User: What surface does this minibinder cover on its target, the IrrE N-terminal-like domain-containing protein?

Target: MIFSINGTIWQVQYKNSNSGELKRSDGTISLGVTDRNTHTIYLSNALRGFMQRKVLIHEVCHAICMSYDVYLPIEQEEILCDFVATYGDEVFDIVDMVLGAVRRVG

Starting binder: MSIEEALENFEEALEEFYEAAVEGSPEAEEKGEELAEAWAEFVIELRRNLTREEFREYVNESAREAKETGEVLDKFKAWLLAVAIQALQ

A model of the two together, with the target as the first chain:
Amino acid sequence: MIFSINGTIWQVQYKNSNSGELKRSDGTISLGVTDRNTHTIYLSNALRGFMQRKVLIHEVCHAICMSYDVYLPIEQEEILCDFVATYGDEVFDIVDMVLGAVRRVG
Amino acid sequence: MSIEEALENFEEALEEFYEAAVEGSPEAEEKGEELAEAWAEFVIELRRNLTREEFREYVNESAREAKETGEVLDKFKAWLLAVAIQALQ
């Protein structure tokens, strides 16, 4: 899957949970990783349903931060990524409902 | 509600949420719910008052201003607006 954020081209790749792209230096396994160098979001292929969606939203938030050059220390960035993963769908469902049917502009 | 009032509410809710979240306060969930509401209201007002191109320009200017100030809350605001434009386009 390929998409654009503020002029930067990103892709999503699904990997086995034990793949190097999902391993941290301390040996722990991440469910998702946003790689600034390759502009690639790596997701565990074990993710399903709401958990898959939440992890993807979280990683896309990192990609947005990178693409708009709004740099935060990682702890602060994680707070916002988690916030959007928790509330983002509800917020934009409400926005769309209040504004009526919104057509995309390509 | 005016765009200016919605912006003030958003900035206040953002500051309160950030402070609660950093401190690990039990209030962080309540402040998060308040921020989500203020964020939605501000985005609604922007969309009601701006064309899509004007909204994009607003978001990009917000990001540029945040880089100039270096203030964390300015960066949070700019970042949440960038999320909004991606989600709604």

Advisor: It covers a mostly helical, hydrophobic surface. Binder helix 2 lies along target F83, Y87, V91, V95 and L99, helix 4 reaches from target Y68 and the V70–L72 loop across to F92, and helix 1 meets target Q76 and I79. All structures and binding outcomes here are computed, not measured.

User: Say what A36L does to the interaction with the target.

Advisor: It is predicted to loosen the interaction. In helix 2, alanine sits against target F83 and Y87. Leucine keeps Y87 but trades F83 for E90 and V91, which suggests that a small side chain fits better beside the two rings.

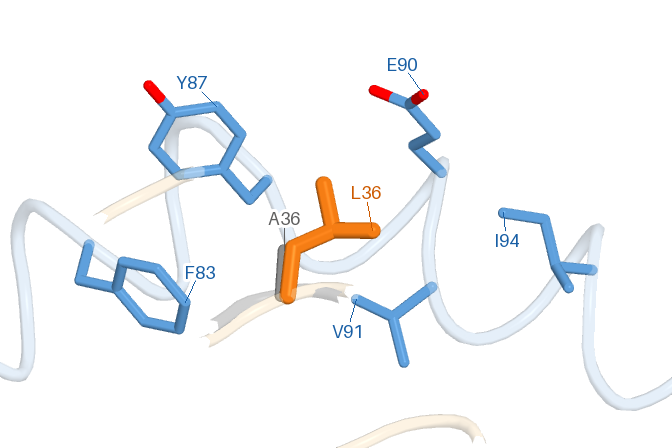
A36L with target F83, Y87, E90 and V91, the old side chain in gray, the new in orange and target residues in blue. Throughout, dashed lines are the polar contacts of just the one model drawn; the description keeps to bonds found in a majority of the models.

User: What does N60R do to the strength of the complex?

Advisor: It greatly weakens the modelled complex. The helix 3 asparagine only grazes target N6 and Y68. The arginine variant cannot be placed reliably, so the contacts leave the cause open.

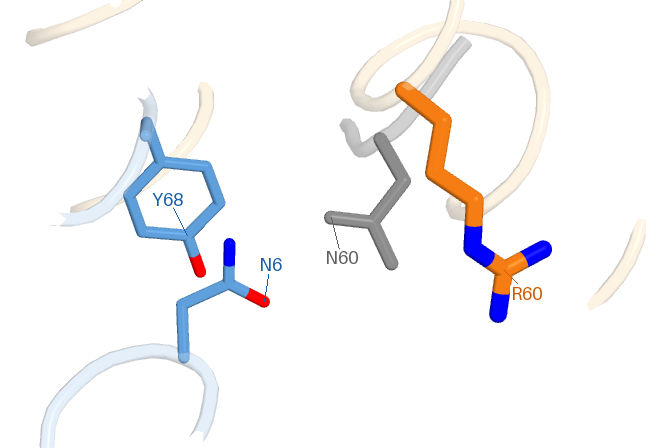
N60R overlaid on the baseline pose, with target N6 and Y68.

User: After L35Y, how well does this binder bind?

Advisor: Far less well than before, by prediction. Leucine in helix 2 rests against target F83, while tyrosine yields no dependable binding pose. Its larger, hydroxyl-bearing ring may not fit there.

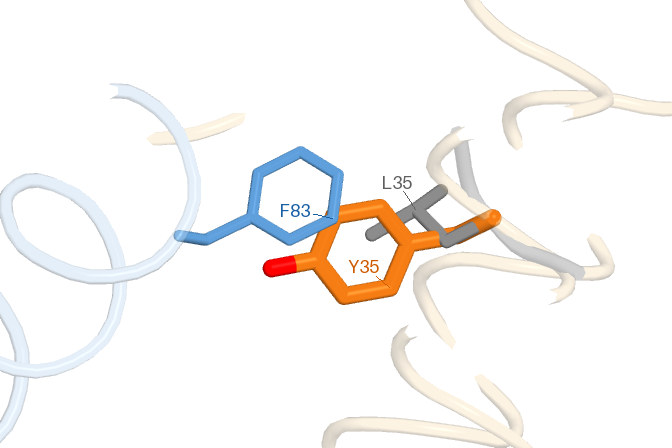
L35Y overlaid on the baseline pose, with target F83.

User: Would you expect A40Q to help this binder engage the target?

Advisor: No, it is expected to hinder engagement severely. The helix 2 alanine lightly brushes target V91 and V95, and with glutamine the binder's placement becomes uncertain. A longer, polar side chain plausibly suits this hydrophobic spot poorly.

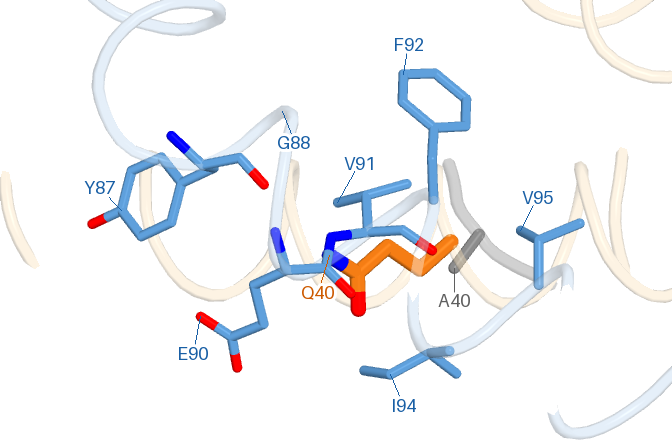
A40Q overlaid on the baseline pose, with target V91, V95 and their neighbours.

User: Predict the consequence of W79Y for target engagement.

Advisor: Much stronger engagement is predicted, and this variant replaces the starting design as the baseline. In helix 4, tryptophan hydrogen-bonds to the backbone of target C61 and contacts C61, C65, L80, C81 and V84. Tyrosine instead bonds to the backbones of target C65 and V70, and nestles among C65, V70, L72 and L80. Binder K75 also gains contact with target Y71, and binder F76 with target I79. A hydroxyl can both donate and accept hydrogen bonds, which may let tyrosine anchor the target's loop while its ring meets hydrophobic neighbours.

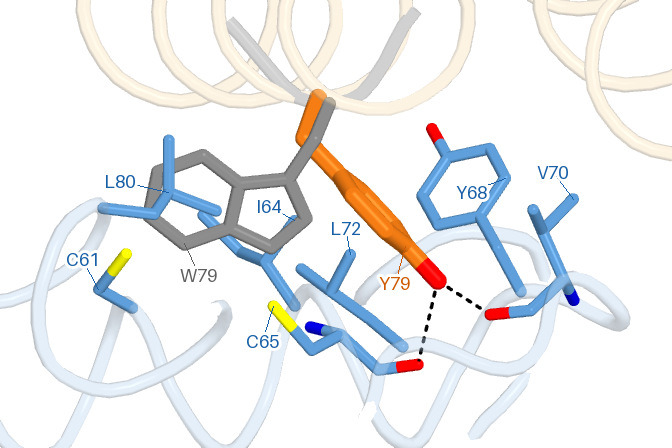
W79Y with target C61, C65, V70, L72 and L80.

User: Say what F76T does to the interaction.

Advisor: It sharply loosens the predicted interaction. The helix 4 phenylalanine spans target L72, Q76, I79 and L80, whereas threonine reaches only L80. Some contacts form elsewhere, but binder Y79 loses both backbone hydrogen bonds. The large ring seems to fill this patch and support its neighbour.

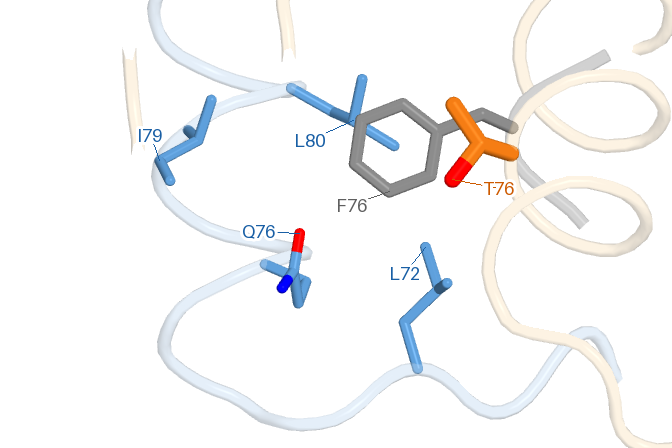
F76T with target L72, Q76, I79 and L80.

User: What does R48E do to the strength of the complex?

Advisor: It weakens the computed complex substantially. Arginine in helix 2 skims target V98, L99 and V102. Glutamate settles against L99, but binder Y79 loses both backbone hydrogen bonds and its contact with target L72. The charge reversal may shift how the binder sits, though the local contacts do not show why.

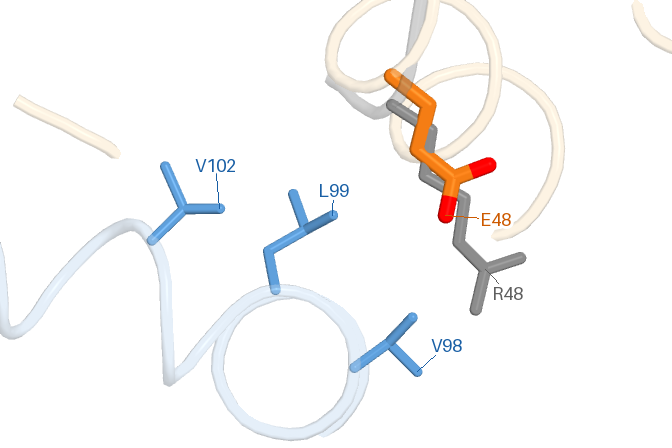
R48E with target V98, L99 and V102.

User: After E29P, how well does this binder bind?

Advisor: About as well as before, by prediction, so the baseline keeps glutamate. Both residues hydrogen-bond to target Y87 through the helix 2 backbone, which may explain why the side chain matters little.

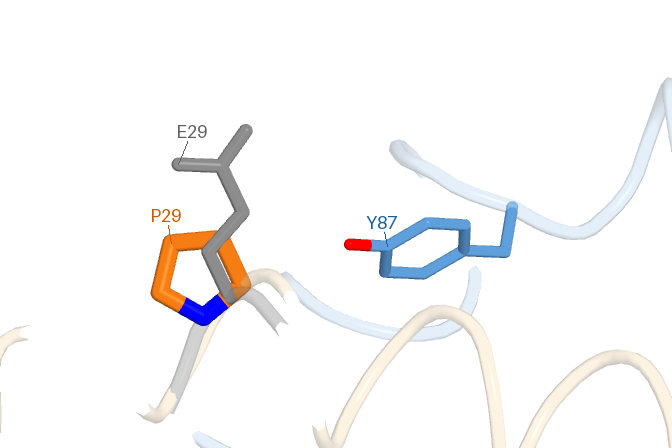
E29P with target Y87.

User: Would you expect R47K to help?

Advisor: No, it is predicted to hinder engagement greatly. The helix 2 arginine leans on target L99, close to the like-charged target R103. Lysine gives no trustworthy pose, so preserving the positive charge is apparently not enough.

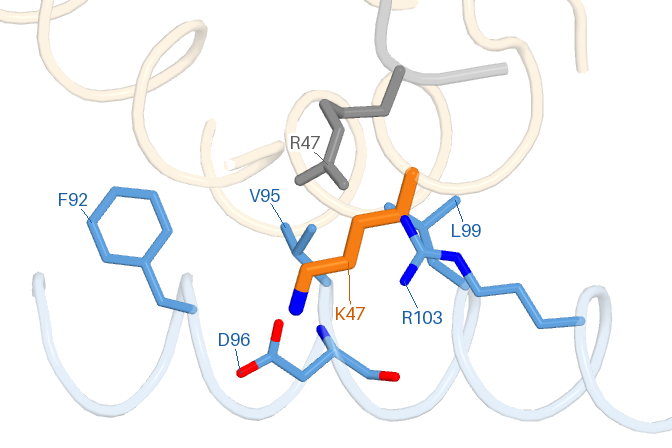
R47K overlaid on the baseline pose, with target V95, D96, L99 and R103.

User: Predict the consequence of K75S for engagement.

Advisor: Much weaker engagement is expected. The helix 4 lysine lies along target V70, Y71 and L72 and hydrogen-bonds to the Y71 backbone. Serine retains only L72, and binder Y79 loses its bond to target C65. Serine is probably too short to hold this loop.

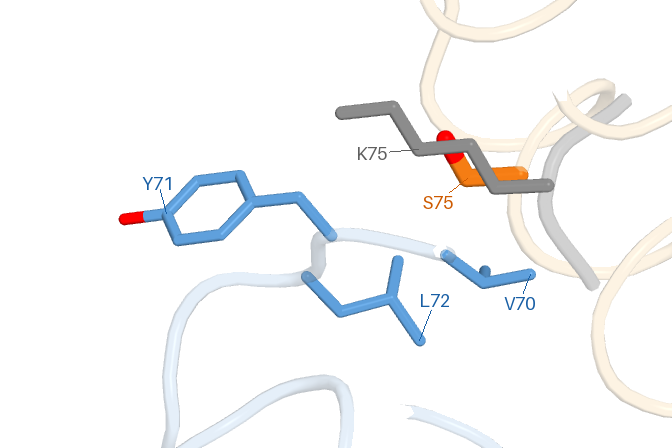
K75S with target V70, Y71 and L72.

User: Say what L35I does to the interaction.

Advisor: It loosens the modelled interaction a great deal. Isoleucine touches target F83 as leucine does, yet binder F17 loses that ring, and the hydrogen bonds from binder Y18 to target Q76 and binder E29 to target Y87 disappear. Branching nearer the backbone may nudge helices 1 and 2 out of position.

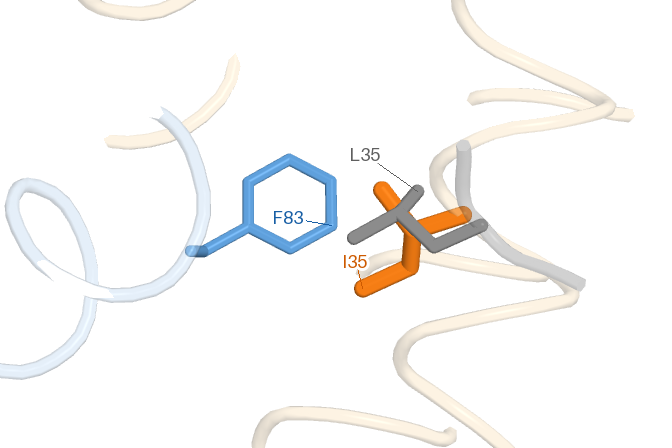
L35I with target F83.

User: What does L35Y do to the complex now that the baseline carries Y79?

Advisor: It is again predicted to weaken it greatly. Leucine's contact with target F83 gives way to an unresolved pose. Together with the isoleucine variant, this suggests a preference for leucine's particular shape.

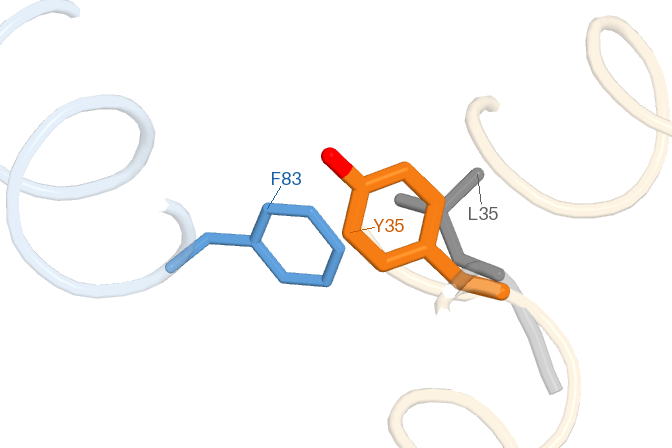
L35Y superimposed on the baseline pose, beside target F83.

User: After R47Y, how well does this binder bind?

Advisor: Predicted binding is far poorer. Tyrosine keeps the contact with target L99 and removes the like charge near target R103. However, binder V72 and F76 lose target Q76 and I79 respectively, and binder Y79 loses its bond to target C65. The local contacts do not explain why arginine outperforms both replacements.

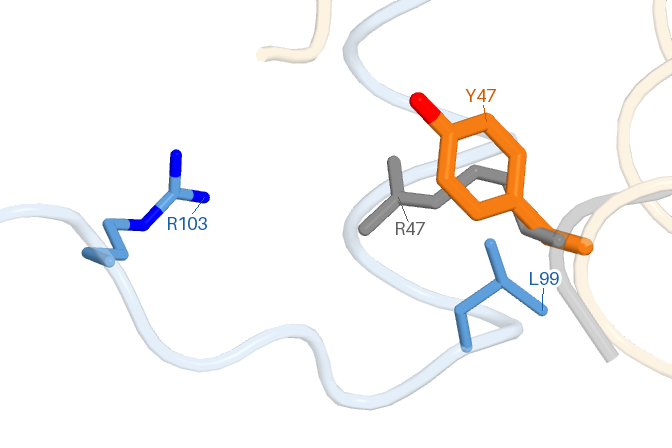
R47Y with target L99 and R103.

User: Would you expect Y79F to help?

Advisor: No, it is expected to hinder engagement. Phenylalanine contacts target C61, C65, L80 and V84, but gives up V70, L72 and both backbone hydrogen bonds. Because this substitution removes only the hydroxyl, it supports the idea that this group helps secure the loop.

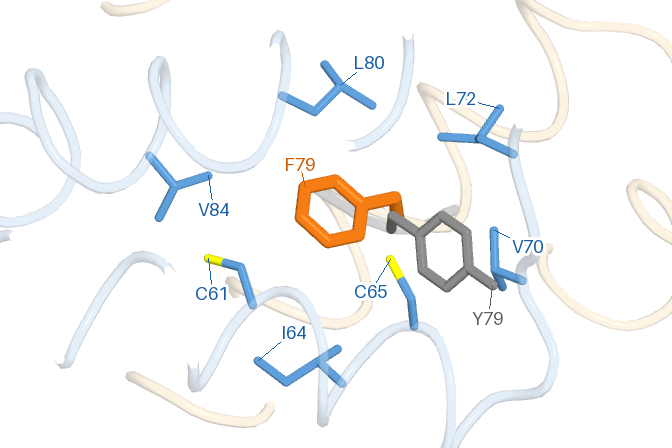
Y79F with target C61, C65, V70, L72, L80 and V84.

User: Predict the consequence of A84L for engagement.

Advisor: No notable change is predicted, and the baseline keeps alanine. Either residue in helix 4 meets target F92. Binder W39 gains target G88 while binder L88 loses target F92, changes that may offset each other.

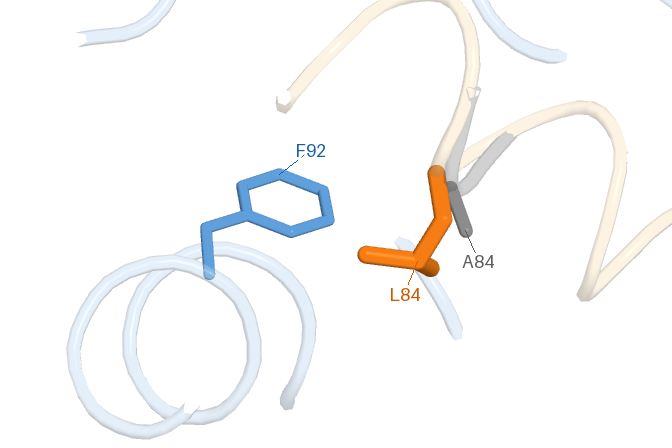
A84L with target F92.

User: Say what A40Q does to the interaction on the present baseline.

Advisor: It again loosens the predicted interaction severely. Alanine makes slight contact with target V91 and V95, and glutamine leaves no convincing pose. Binder Y79 apparently cannot compensate for a poor fit here.

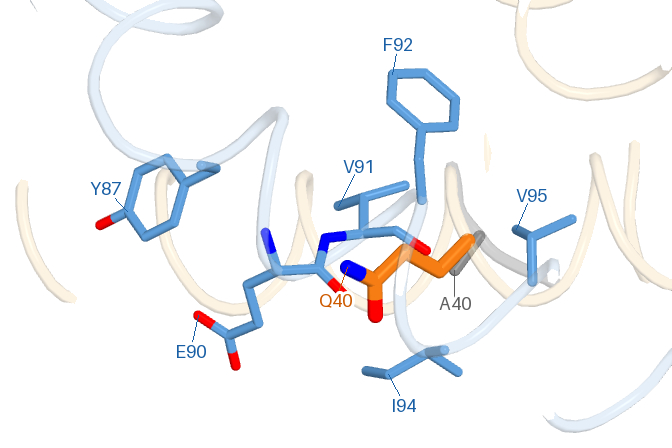
A40Q superimposed on the baseline pose, with target V91, V95 and nearby residues.

User: What does A63V do to the strength of the complex?

Advisor: It strengthens the modelled complex, and this variant becomes the baseline. In helix 3, alanine scarcely reaches target Y68 and V70, whereas valine presses against the Y68 ring. Binder K67 gains contact with target V70 but loses a salt bridge to target D69. The added hydrophobic contact seems to outweigh that loss.

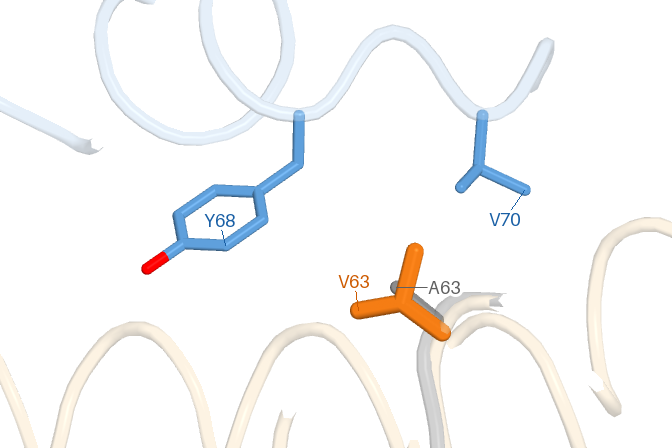
A63V with target Y68 and V70.

User: Which design ranks best overall?

Advisor: The variant carrying W79Y and A63V. It is predicted to bind far better than the start, with a confidently modelled interface.

Its sequence: MSIEEALENFEEALEEFYEAAVEGSPEAEEKGEELAEAWAEFVIELRRNLTREEFREYVNESVREAKETGEVLDKFKAYLLAVAIQALQ

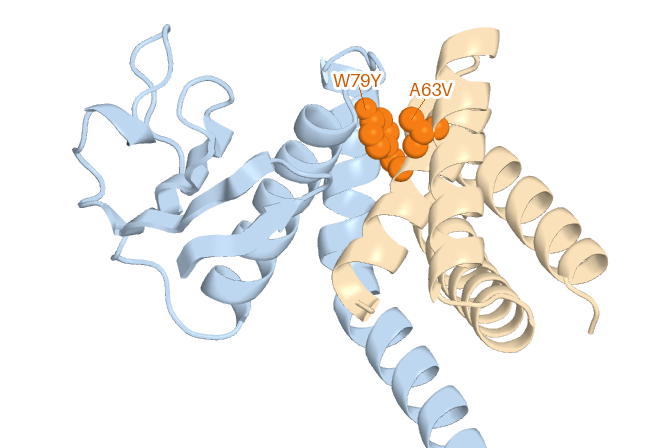
The whole final complex, with the target pale blue, the binder pale orange and the W79Y and A63V side chains as orange spheres.

User: What does this target want from a binder?

Advisor: The predictions favor a close hydrophobic fit, supported by hydrogen bonds to the target's backbone. On binder helix 4, that means tyrosine at 79 to bond with target C65 and V70, phenylalanine at 76 to cover the patch around target L72 and L80, and a long lysine at 75 along the loop. On helix 3, they favor valine at 63 against target Y68.

On binder helix 2, they favor leucine at 35 against target F83, small residues at 36 and 40, and arginines at 47 and 48. Binder F17, W39, V83 and L88 also supply hydrophobic contacts, though no variant tests them.

Proline at binder position 29 and leucine at 84 appear tolerated without benefit. The predictions argue against extra bulk at 36 or 40, arginine at 60, short side chains at 75 or 76, and assuming that conservative substitutions such as L35I, R47K and Y79F are harmless.